# Reading an antibody interface with a FeoA domain

Target, a FeoA domain-containing protein from Lachnospiraceae: MESLMNAKSGEVCTIKWMVGNPAVMDWIRGYDIEEGSQIQVIQQYSGSVIIGHGGVRLALDKTTAERIKI

Starting antibody Fv: VH: QVQLVQSGAEVKKPGSSVKVSCKASGGTLSRYSIGWVRQAPGQGLEWVGSVNAFFGTANYARKFQGRVTITADKSSNIAYMELTSLRFEDTAVYYCARLPGPYTDGGRAFPVGVEAVWGQGTTVTVSS VL: QSALTQPPSASGSPGQSVTISCTGTYNDVGYLNLVSWYQQHAGKVPKLMIFEASNRPSGVPDRFSGSKSGNTASLTVSGLQAEDEADYYCSSIDLSLRRVVFGGGTKLTVL

Predicted complex (target, then binder):
Amino acid sequence: MESLMNAKSGEVCTIKWMVGNPAVMDWIRGYDIEEGSQIQVIQQYSGSVIIGHGGVRLALDKTTAERIKI
Amino acid sequence: QVQLVQSGAEVKKPGSSVKVSCKASGGTLSRYSIGWVRQAPGQGLEWVGSVNAFFGTANYARKFQGRVTITADKSSNIAYMELTSLRFEDTAVYYCARLPGPYTDGGRAFPVGVEAVWGQGTTVTVSS
Amino acid sequence: QSALTQPPSASGSPGQSVTISCTGTYNDVGYLNLVSWYQQHAGKVPKLMIFEASNRPSGVPDRFSGSKSGNTASLTVSGLQAEDEADYYCSSIDLSLRRVVFGGGTKLTVL
């Protein structure tokens, strides 16, 4: 599985890398979500995803999620 | 737990401005949006706008565009809402709240599942 | 301008169940599970009862439940008690406009 957008709801993924807007990726890293982190895909919709890590949940749109590789 | 404490009641004349503050304690504003929601007497809740403290970006309801400025100062942990050209219909209780979203400018990401926290409200009365 | 539609009032007797609807569009209610429900007693600040359409914060009784189908979210209050008499607001995010939206509120009366 290459893009976070391709992950299924309930799947646990390890982030391989995050290659997008540096400010947005730095904002995400502030939640301890970075390369090597395990995340859970909470909800997957065709244009957005909700992920969970360490009790934190983030909603990501398609543009952001496409730039996170798993 | 984060608590939001707002500045005191204001009485203003039409055409003037008001600036309401919202200070966070027991936590930080840094990664979250602070929203401003008002409630006119006997009316429902109406979103005025929000600011993302990390990016310093704000979104406003269409009816307030051009009259409202919402800012956050991460170092002091205070958010502000300034409403200008006040009208009688701006009489309301103004709440700040830590709410989900809106999206950031650069990547459309925001936290969800965050327990909403509301300030105690600030009464703004616009009277001649 | 996007707004969520709620009935202006609802009522029930103690012990019964009441369901309050919140209808929006695909872009604010249907797309993601982002609907929140707030309870507001007269003269008090709003209190979060439901988030992400169906999740309860700690300290909210399990007789409050939320659901969503299509572009309509619902709050159900079962085992109705006198203290449940309040105004209830739904809220979400309009993803196309990037704006927070609120319903007009529902006054719940316990008979």
């Amino acid at each position: 599985m290459e893009s976070l957008m391709n992950a299924k709801s309930g799947e646990v993924c390890t982030i391989k890398w995050m290659v997008g807007n540096p400010a947005v990726m730095d904002w995400i890293r502030g939640y301890d979500i970075e390369e090597g982190s395990q995340i859970q895909v909470i909800q997957q919709y065709s244009g957005s995803v909700i992920i969970g890590h360490g009790g934190v949940r983030l909603a990501l749109d398609k543009t952001t999620a496409e730039r996170i590789k798993i | 737990q984060v608590q939001l404490v707002q500045s005191g009641a204001e009485v203003k004349k039409p055409g003037s401005s008001v600036k309401v503050s919202c200070k966070a304690s027991g936590g930080t504003l840094s990664r979250y949006s602070i929203g401003w929601v008002r409630q006119a007497p006997g009316q429902g809740l109406e979103w005025v706008g929000s600011v993302n403290a990390f990016f310093g970006t704000a979104n406003y309801a269409r009816k307030f565009q051009g009259r409202v400025t919402i800012t956050a100062d991460k170092s002091s942990n205070i958010a502000y809402m300034e409403l200008t050209s006040l009208r009688f219909e701006d009489t309301a209780v103004y709440y700040c709240a830590r709410l989900p979203g809106p999206y950031t400018d650069g990547g459309r990401a925001f936290p969800v599942g965050v327990e909403a926290v509301w300030g105690q409200g600030t009464t703004v009365t616009v009277s001649s | 301008q996007s707004a969520l539609t709620q009935p202006p009032s609802a009522s029930g007797s103690p012990g019964q169940s009441v369901t309050i609807s919140c209808t929006g569009t695909y872009n604010d209610v249907g797309y993601l599970n982002l609907v929140s429900w707030y309870q507001q007693h007269a003269g008090k600040v709003p209190k979060l009862m439901i988030f992400e359409a169906s999740n309860r914060p700690s300290g909210v009784p399990d007789r409050f439940s939320g659901s969503k189908s299509g572009n309509t979210a619902s709050l159900t209050v079962s085992g109705l008690q006198a203290e449940d008499e309040a105004d209830y607001y739904c809220s979400s995010i309009d993803l196309s406009l990037r704006r927070v939206v609120f319903g007009g509120g529902t006054k719940l009366t316990v008979l």

The site spans a helical face around Trp27 and Tyr31, a strand from Val56 to Leu60 leading to Asp61, and neighbouring strands bearing Gln43, Tyr45 and Ile50. Binder residues are marked VH or VL and numbered sequentially along each chain; unmarked residues are the target's. Every structure and outcome here is predicted, and none is measured. The starting design is the first lead.

## 1. VH 31, VL 31 and VL 33

VH Arg31 rests against Tyr31, VL Tyr31 hydrogen-bonds to the Gly47 backbone, and VL Asn33 hydrogen-bonds to Gln43. Do VH p.Arg31Glu, VL p.Tyr31Phe and VL p.Asn33Tyr together improve predicted binding over the current lead?

Result: No, predicted binding declines sharply. No reliable pose emerges, so the blame cannot be assigned to one mutation.

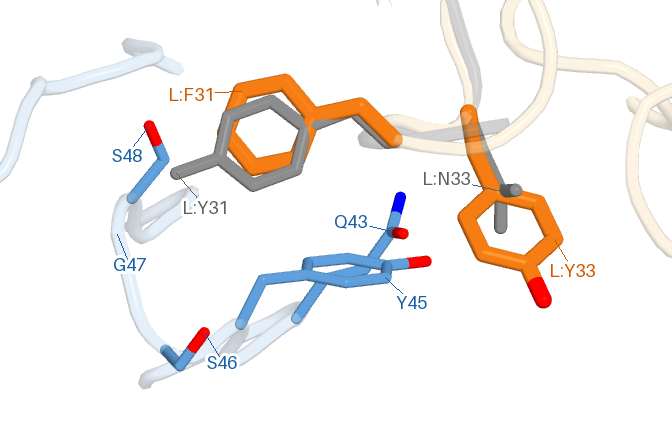
VL p.Tyr31Phe and p.Asn33Tyr laid onto the earlier pose near Gln43, Tyr45 and Gly47, with old side chains gray, new ones orange and target residues blue. Each close-up shows one of several predicted models, with close polar atoms joined by dashes; only those that persist from model to model count as bonds in the text.

## 2. VH 109

VH Ala109, in CDR-H3, lies against Trp27. Would swapping in p.Ala109Arg be an upgrade?

Result: No, a predicted downgrade, with an uncertain pose. A long, charged side chain may fit poorly beside the indole ring.

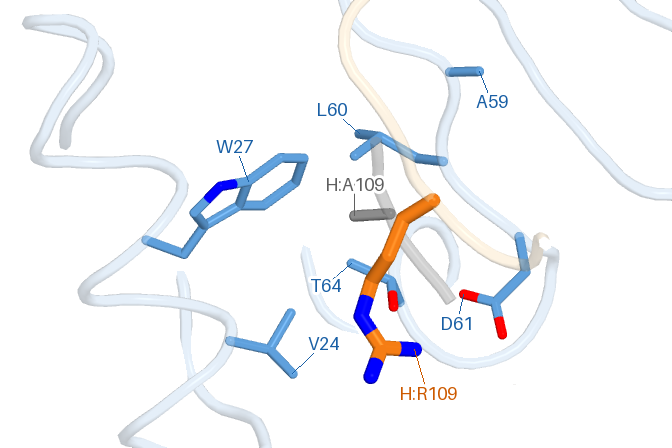
VH p.Ala109Arg near Val24, Trp27 and Leu60.

## 3. VH 102, 109 and 110

VH Pro102 has no lasting target contact, VH Ala109 meets Trp27, and VH Phe110 pairs backbones with Ala59. Does a variant with VH p.Pro102Glu, p.Ala109Gly and p.Phe110Ile bind better or worse?

Result: Much worse, by prediction, and its placement is unresolved. Lost packing or a looser CDR-H3 could be responsible.

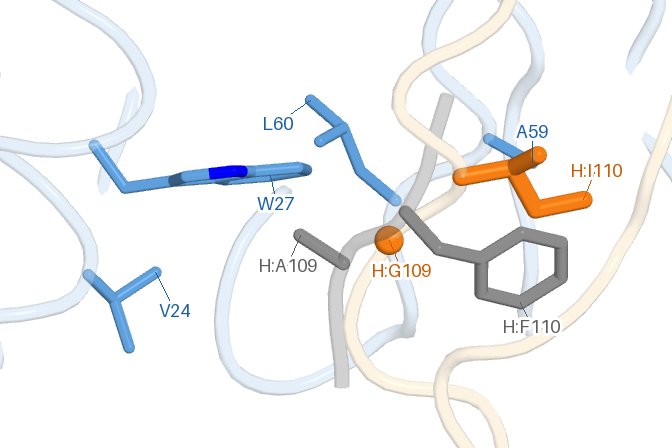
VH p.Phe110Ile and p.Ala109Gly near Trp27 and Ala59.

## 4. VH 107

VH Gly107 only grazes Asp61. What affinity change is expected from p.Gly107Asp?

Result: None to speak of is predicted. The aspartate touches Thr63 and its backbone bonds to Thr64, but repulsion from Asp61 may cancel these gains. The lead stands.

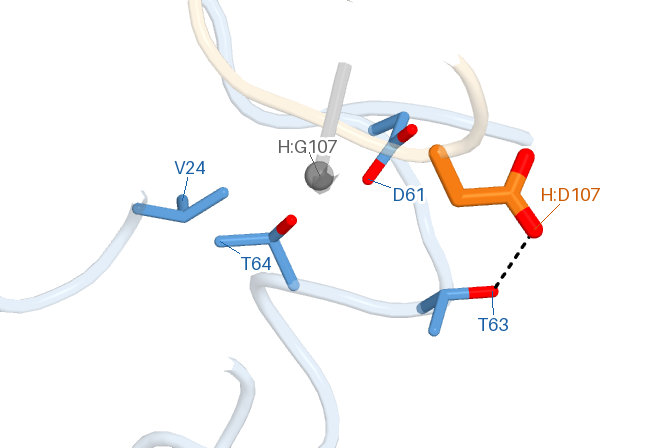
VH p.Gly107Asp with Asp61, Thr63 and Thr64.

## 5. VH 111

VH Pro111 sits against Trp27. True or false: p.Pro111Asp strengthens predicted binding.

Result: False; it is essentially unchanged, and the lead stands. The aspartate merely brushes Tyr31, Arg57 and Leu58, suggesting that the proline's packing is dispensable.

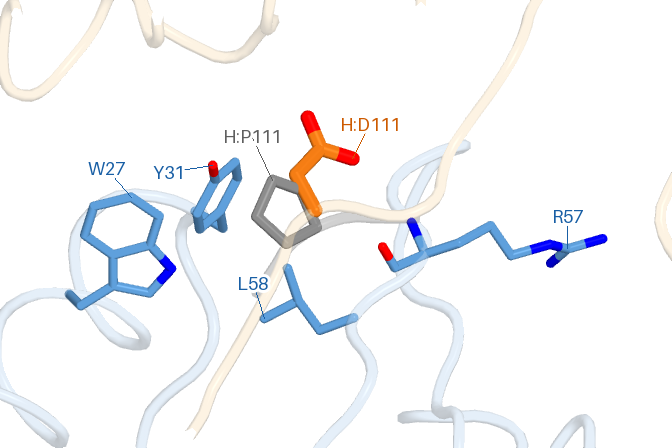
VH p.Pro111Asp with Trp27, Tyr31, Arg57 and Leu58.

## 6. VL 33

VL Asn33, in CDR-L1, touches and hydrogen-bonds to Gln43. Does p.Asn33Ser improve on the current lead?

Result: Yes, predicted binding improves, and this variant becomes the lead. Serine gives up the Gln43 bond and just skims Tyr45, so the contacts do not explain the gain.

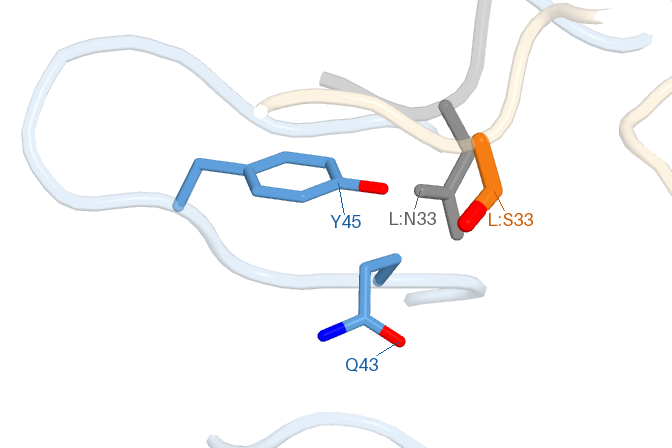
VL p.Asn33Ser with Gln43 and Tyr45.

## 7. VH 112

VH Val112 pairs backbones with Arg57 and packs against it, Ile50 and Leu58. Would p.Val112Ile be an upgrade?

Result: No, a large predicted downgrade. Isoleucine keeps the backbone bond but loses Leu58, and VH Arg31 stops packing against Tyr31. Space here may be too tight for an extra carbon.

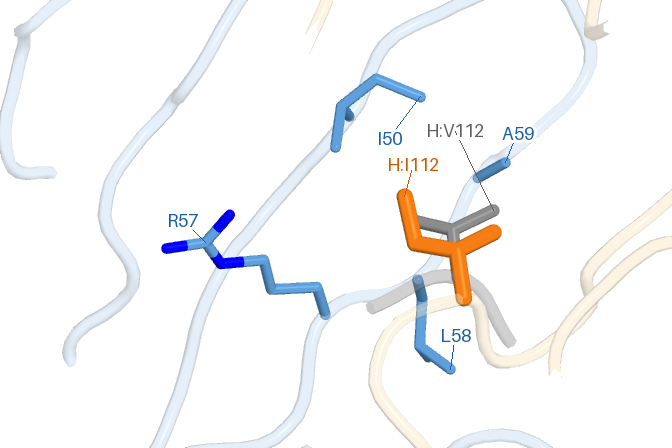
VH p.Val112Ile with Ile50, Arg57 and Leu58.

## 8. VH 108

In the current lead, VH Arg108 touches Val24, and its backbone bonds to Asp61 and Thr64. Does p.Arg108Phe bind better or worse?

Result: Better; predicted binding improves, and the mutation is kept. Phenylalanine retains backbone pairing with Asp61 and lies across Ser48, Ala59, Leu60 and Asp61. A flat ring probably covers this patch better than a flexible, charged chain.

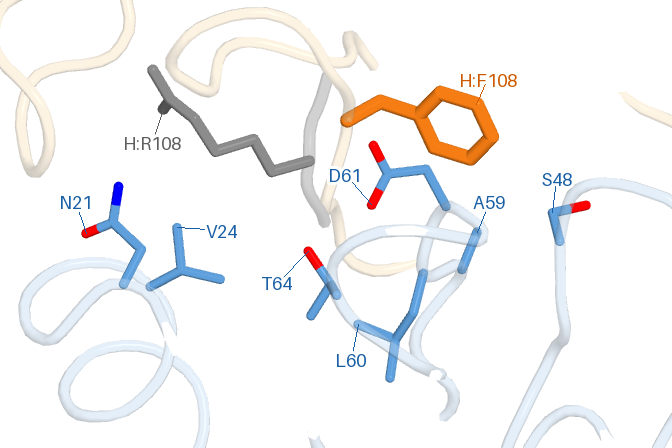
VH p.Arg108Phe with Val24, Ser48, Ala59, Leu60 and Asp61.

## 9. VH 108

VH Phe108 now covers Ser48 and Ala59 through Asp61. What affinity change is expected from p.Phe108Trp?

Result: A predicted increase, giving a new lead. Tryptophan meets the same residues, and its larger ring may bury more of their surface.

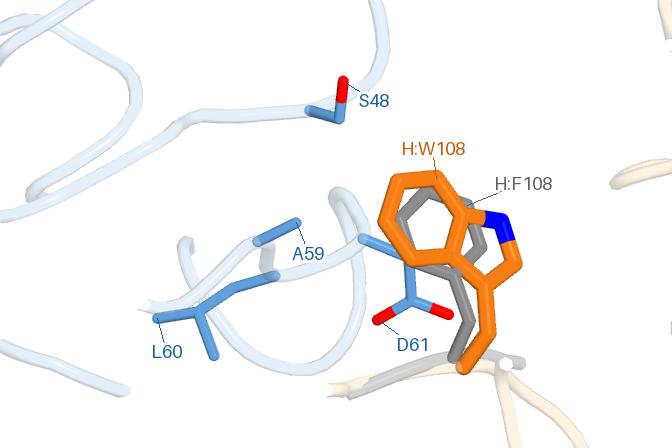
VH p.Phe108Trp with Ser48, Ala59, Leu60 and Asp61.

## 10. VH 108, VH 110 and VL 31

VH Trp108 covers that patch, VH Phe110 pairs with Ala59, and VL Tyr31 touches Tyr45 while hydrogen-bonding to Gly47 and Ser48. True or false: combining VH p.Trp108Asn, VH p.Phe110Leu and VL p.Tyr31Leu strengthens binding.

Result: False; predicted binding gets far weaker, with no dependable pose. Losing the tryptophan is a plausible cause, but three aromatic side chains go at once.

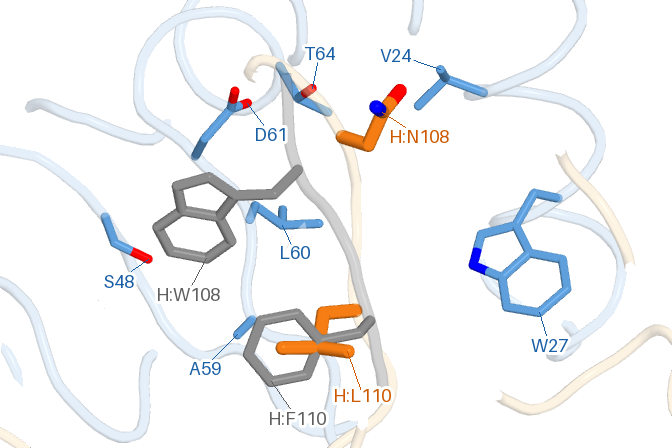
VH p.Trp108Asn and p.Phe110Leu near Trp27, Ala59 and Asp61.

## 11. VH 107

VH Gly107 still makes only glancing contact with Asp61. Does p.Gly107Tyr improve on the current lead?

Result: No, predicted binding declines steeply. Tyrosine reaches Val24, Trp27 and Leu60 and hydrogen-bonds to Asp61 and Thr64, but the pose shifts and VH Trp108 leaves Ser48. Since aspartate is tolerated, bulk is the likely problem.

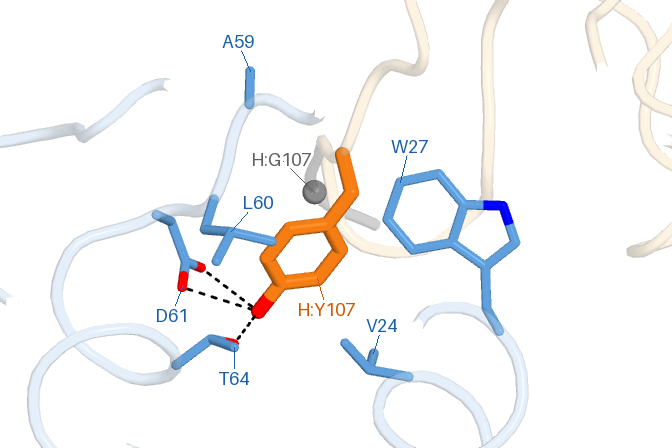
VH p.Gly107Tyr with Val24, Trp27, Asp61 and Thr64, the old binder laid onto the new pose.

## 12. VH 111, VH 113 and VL 31

VH Pro111 meets Trp27, VH Gly113 grazes Arg57, and VL Tyr31 engages Tyr45, Gly47 and Ser48. Would VH p.Pro111Phe, VH p.Gly113Asp and VL p.Tyr31Ile together be an upgrade?

Result: Yes, a predicted upgrade, and all three carry forward. VH Phe111 nestles against Tyr31, Val56 and Leu58, while VH Asp113 has no persistent contact. VL Ile31 keeps Tyr45 without the hydrogen bonds; VL Tyr26 gains Tyr45 and VL Leu34 gains Ile50. Better hydrophobic packing may explain the gain, though no mutation is tested alone.

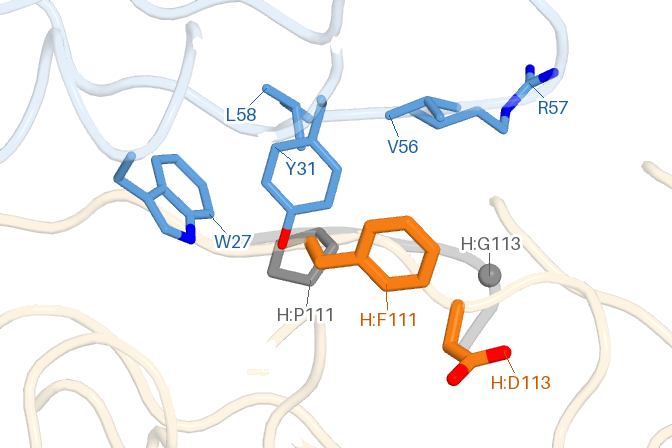
VH p.Pro111Phe and p.Gly113Asp near Tyr31, Val56, Arg57 and Leu58.

## 13. VH 55

VH Phe55, in CDR-H2, covers Ala23, Val24 and Trp27. Does p.Phe55Ser bind better or worse?

Result: Worse; predicted binding drops heavily. Serine holds no steady contact, probably being too small and polar to cover this hydrophobic helix face.

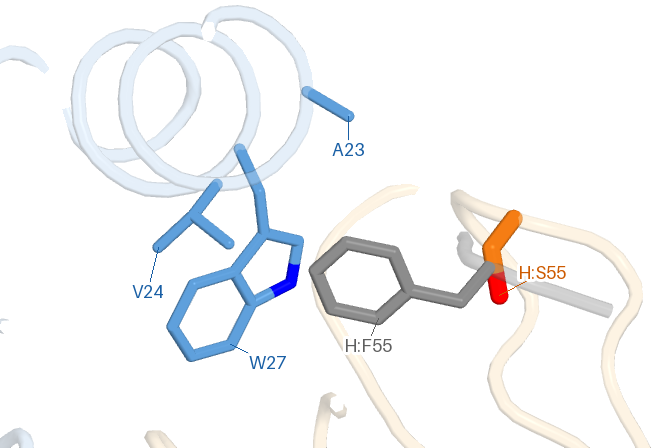
VH p.Phe55Ser with Ala23, Val24 and Trp27.

## 14. VH 108, VH 112 and VL 33

VH Trp108 and VH Val112 pair backbones with Asp61 and Arg57, and the VL Ser33 backbone now bonds to Gln43. What affinity change is expected from VH p.Trp108Pro, VH p.Val112Phe and VL p.Ser33Gly?

Result: A large predicted decrease. The pose moves and all these bonds vanish: VH Pro108 touches Val24, VH Phe112 meets Tyr31 and Val56, and VL Gly33 loses contact. Proline's missing backbone NH and phenylalanine's bulk could each disrupt pairing, but their effects are not separated.

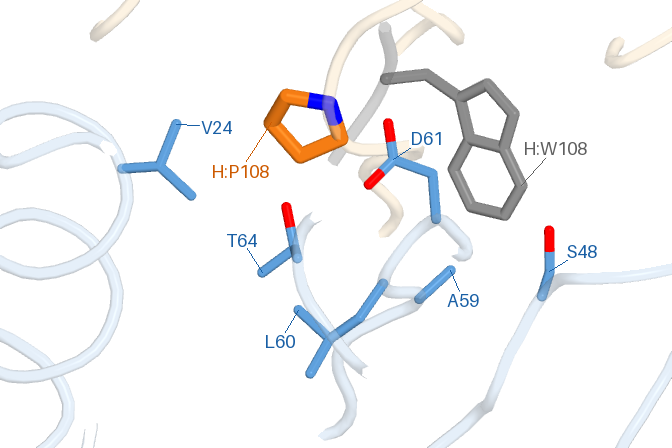
VH p.Trp108Pro with Val24, Ala59 and Asp61.

## 15. VL 52

VL Glu52, in CDR-L2, forms a salt bridge with Arg57. True or false: p.Glu52Arg strengthens binding.

Result: False; predicted binding gets much weaker. The new arginine still touches Arg57, probably replacing attraction with repulsion, and CDR-L1 loses contacts with Gln43, Tyr45 and Ile50.

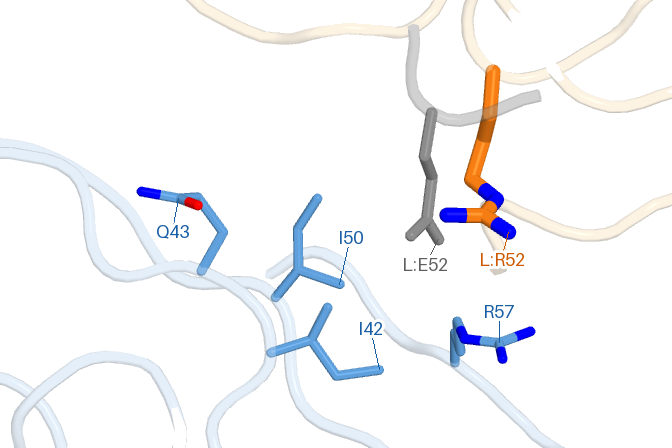
VL p.Glu52Arg with Gln43, Ile50 and Arg57.

## What the target wants

The best design is variant 12: VH: QVQLVQSGAEVKKPGSSVKVSCKASGGTLSRYSIGWVRQAPGQGLEWVGSVNAFFGTANYARKFQGRVTITADKSSNIAYMELTSLRFEDTAVYYCARLPGPYTDGGWAFFVDVEAVWGQGTTVTVSS VL: QSALTQPPSASGSPGQSVTISCTGTYNDVGILSLVSWYQQHAGKVPKLMIFEASNRPSGVPDRFSGSKSGNTASLTVSGLQAEDEADYYCSSIDLSLRRVVFGGGTKLTVL

It carries VH p.Arg108Trp, p.Pro111Phe and p.Gly113Asp with VL p.Tyr31Ile and p.Asn33Ser. It is predicted to bind far better than the start, through a confidently modelled interface.

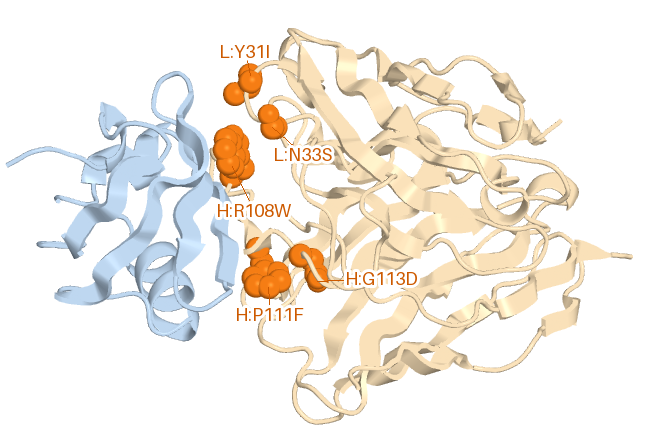
The final complex, target pale blue and binder pale orange, with side chains that differ from the start as orange spheres.

The predictions favor a CDR-H3 whose backbone pairs with Asp61, Ala59 and Arg57 through VH 108, 110 and 112. They favor a large aromatic at VH 108, valine at VH 112, phenylalanine at VH 55 over the helix, and an acid at VL 52 facing Arg57. Serine is preferred to asparagine at VL 33, and phenylalanine at VH 111 looks helpful, though only tested in combination.

They disfavor bulk at VH 107 and 112, arginine at VH 109, a small polar residue at VH 55 and positive charge at VL 52. Extra contacts appear to be of little value if they disturb the pose.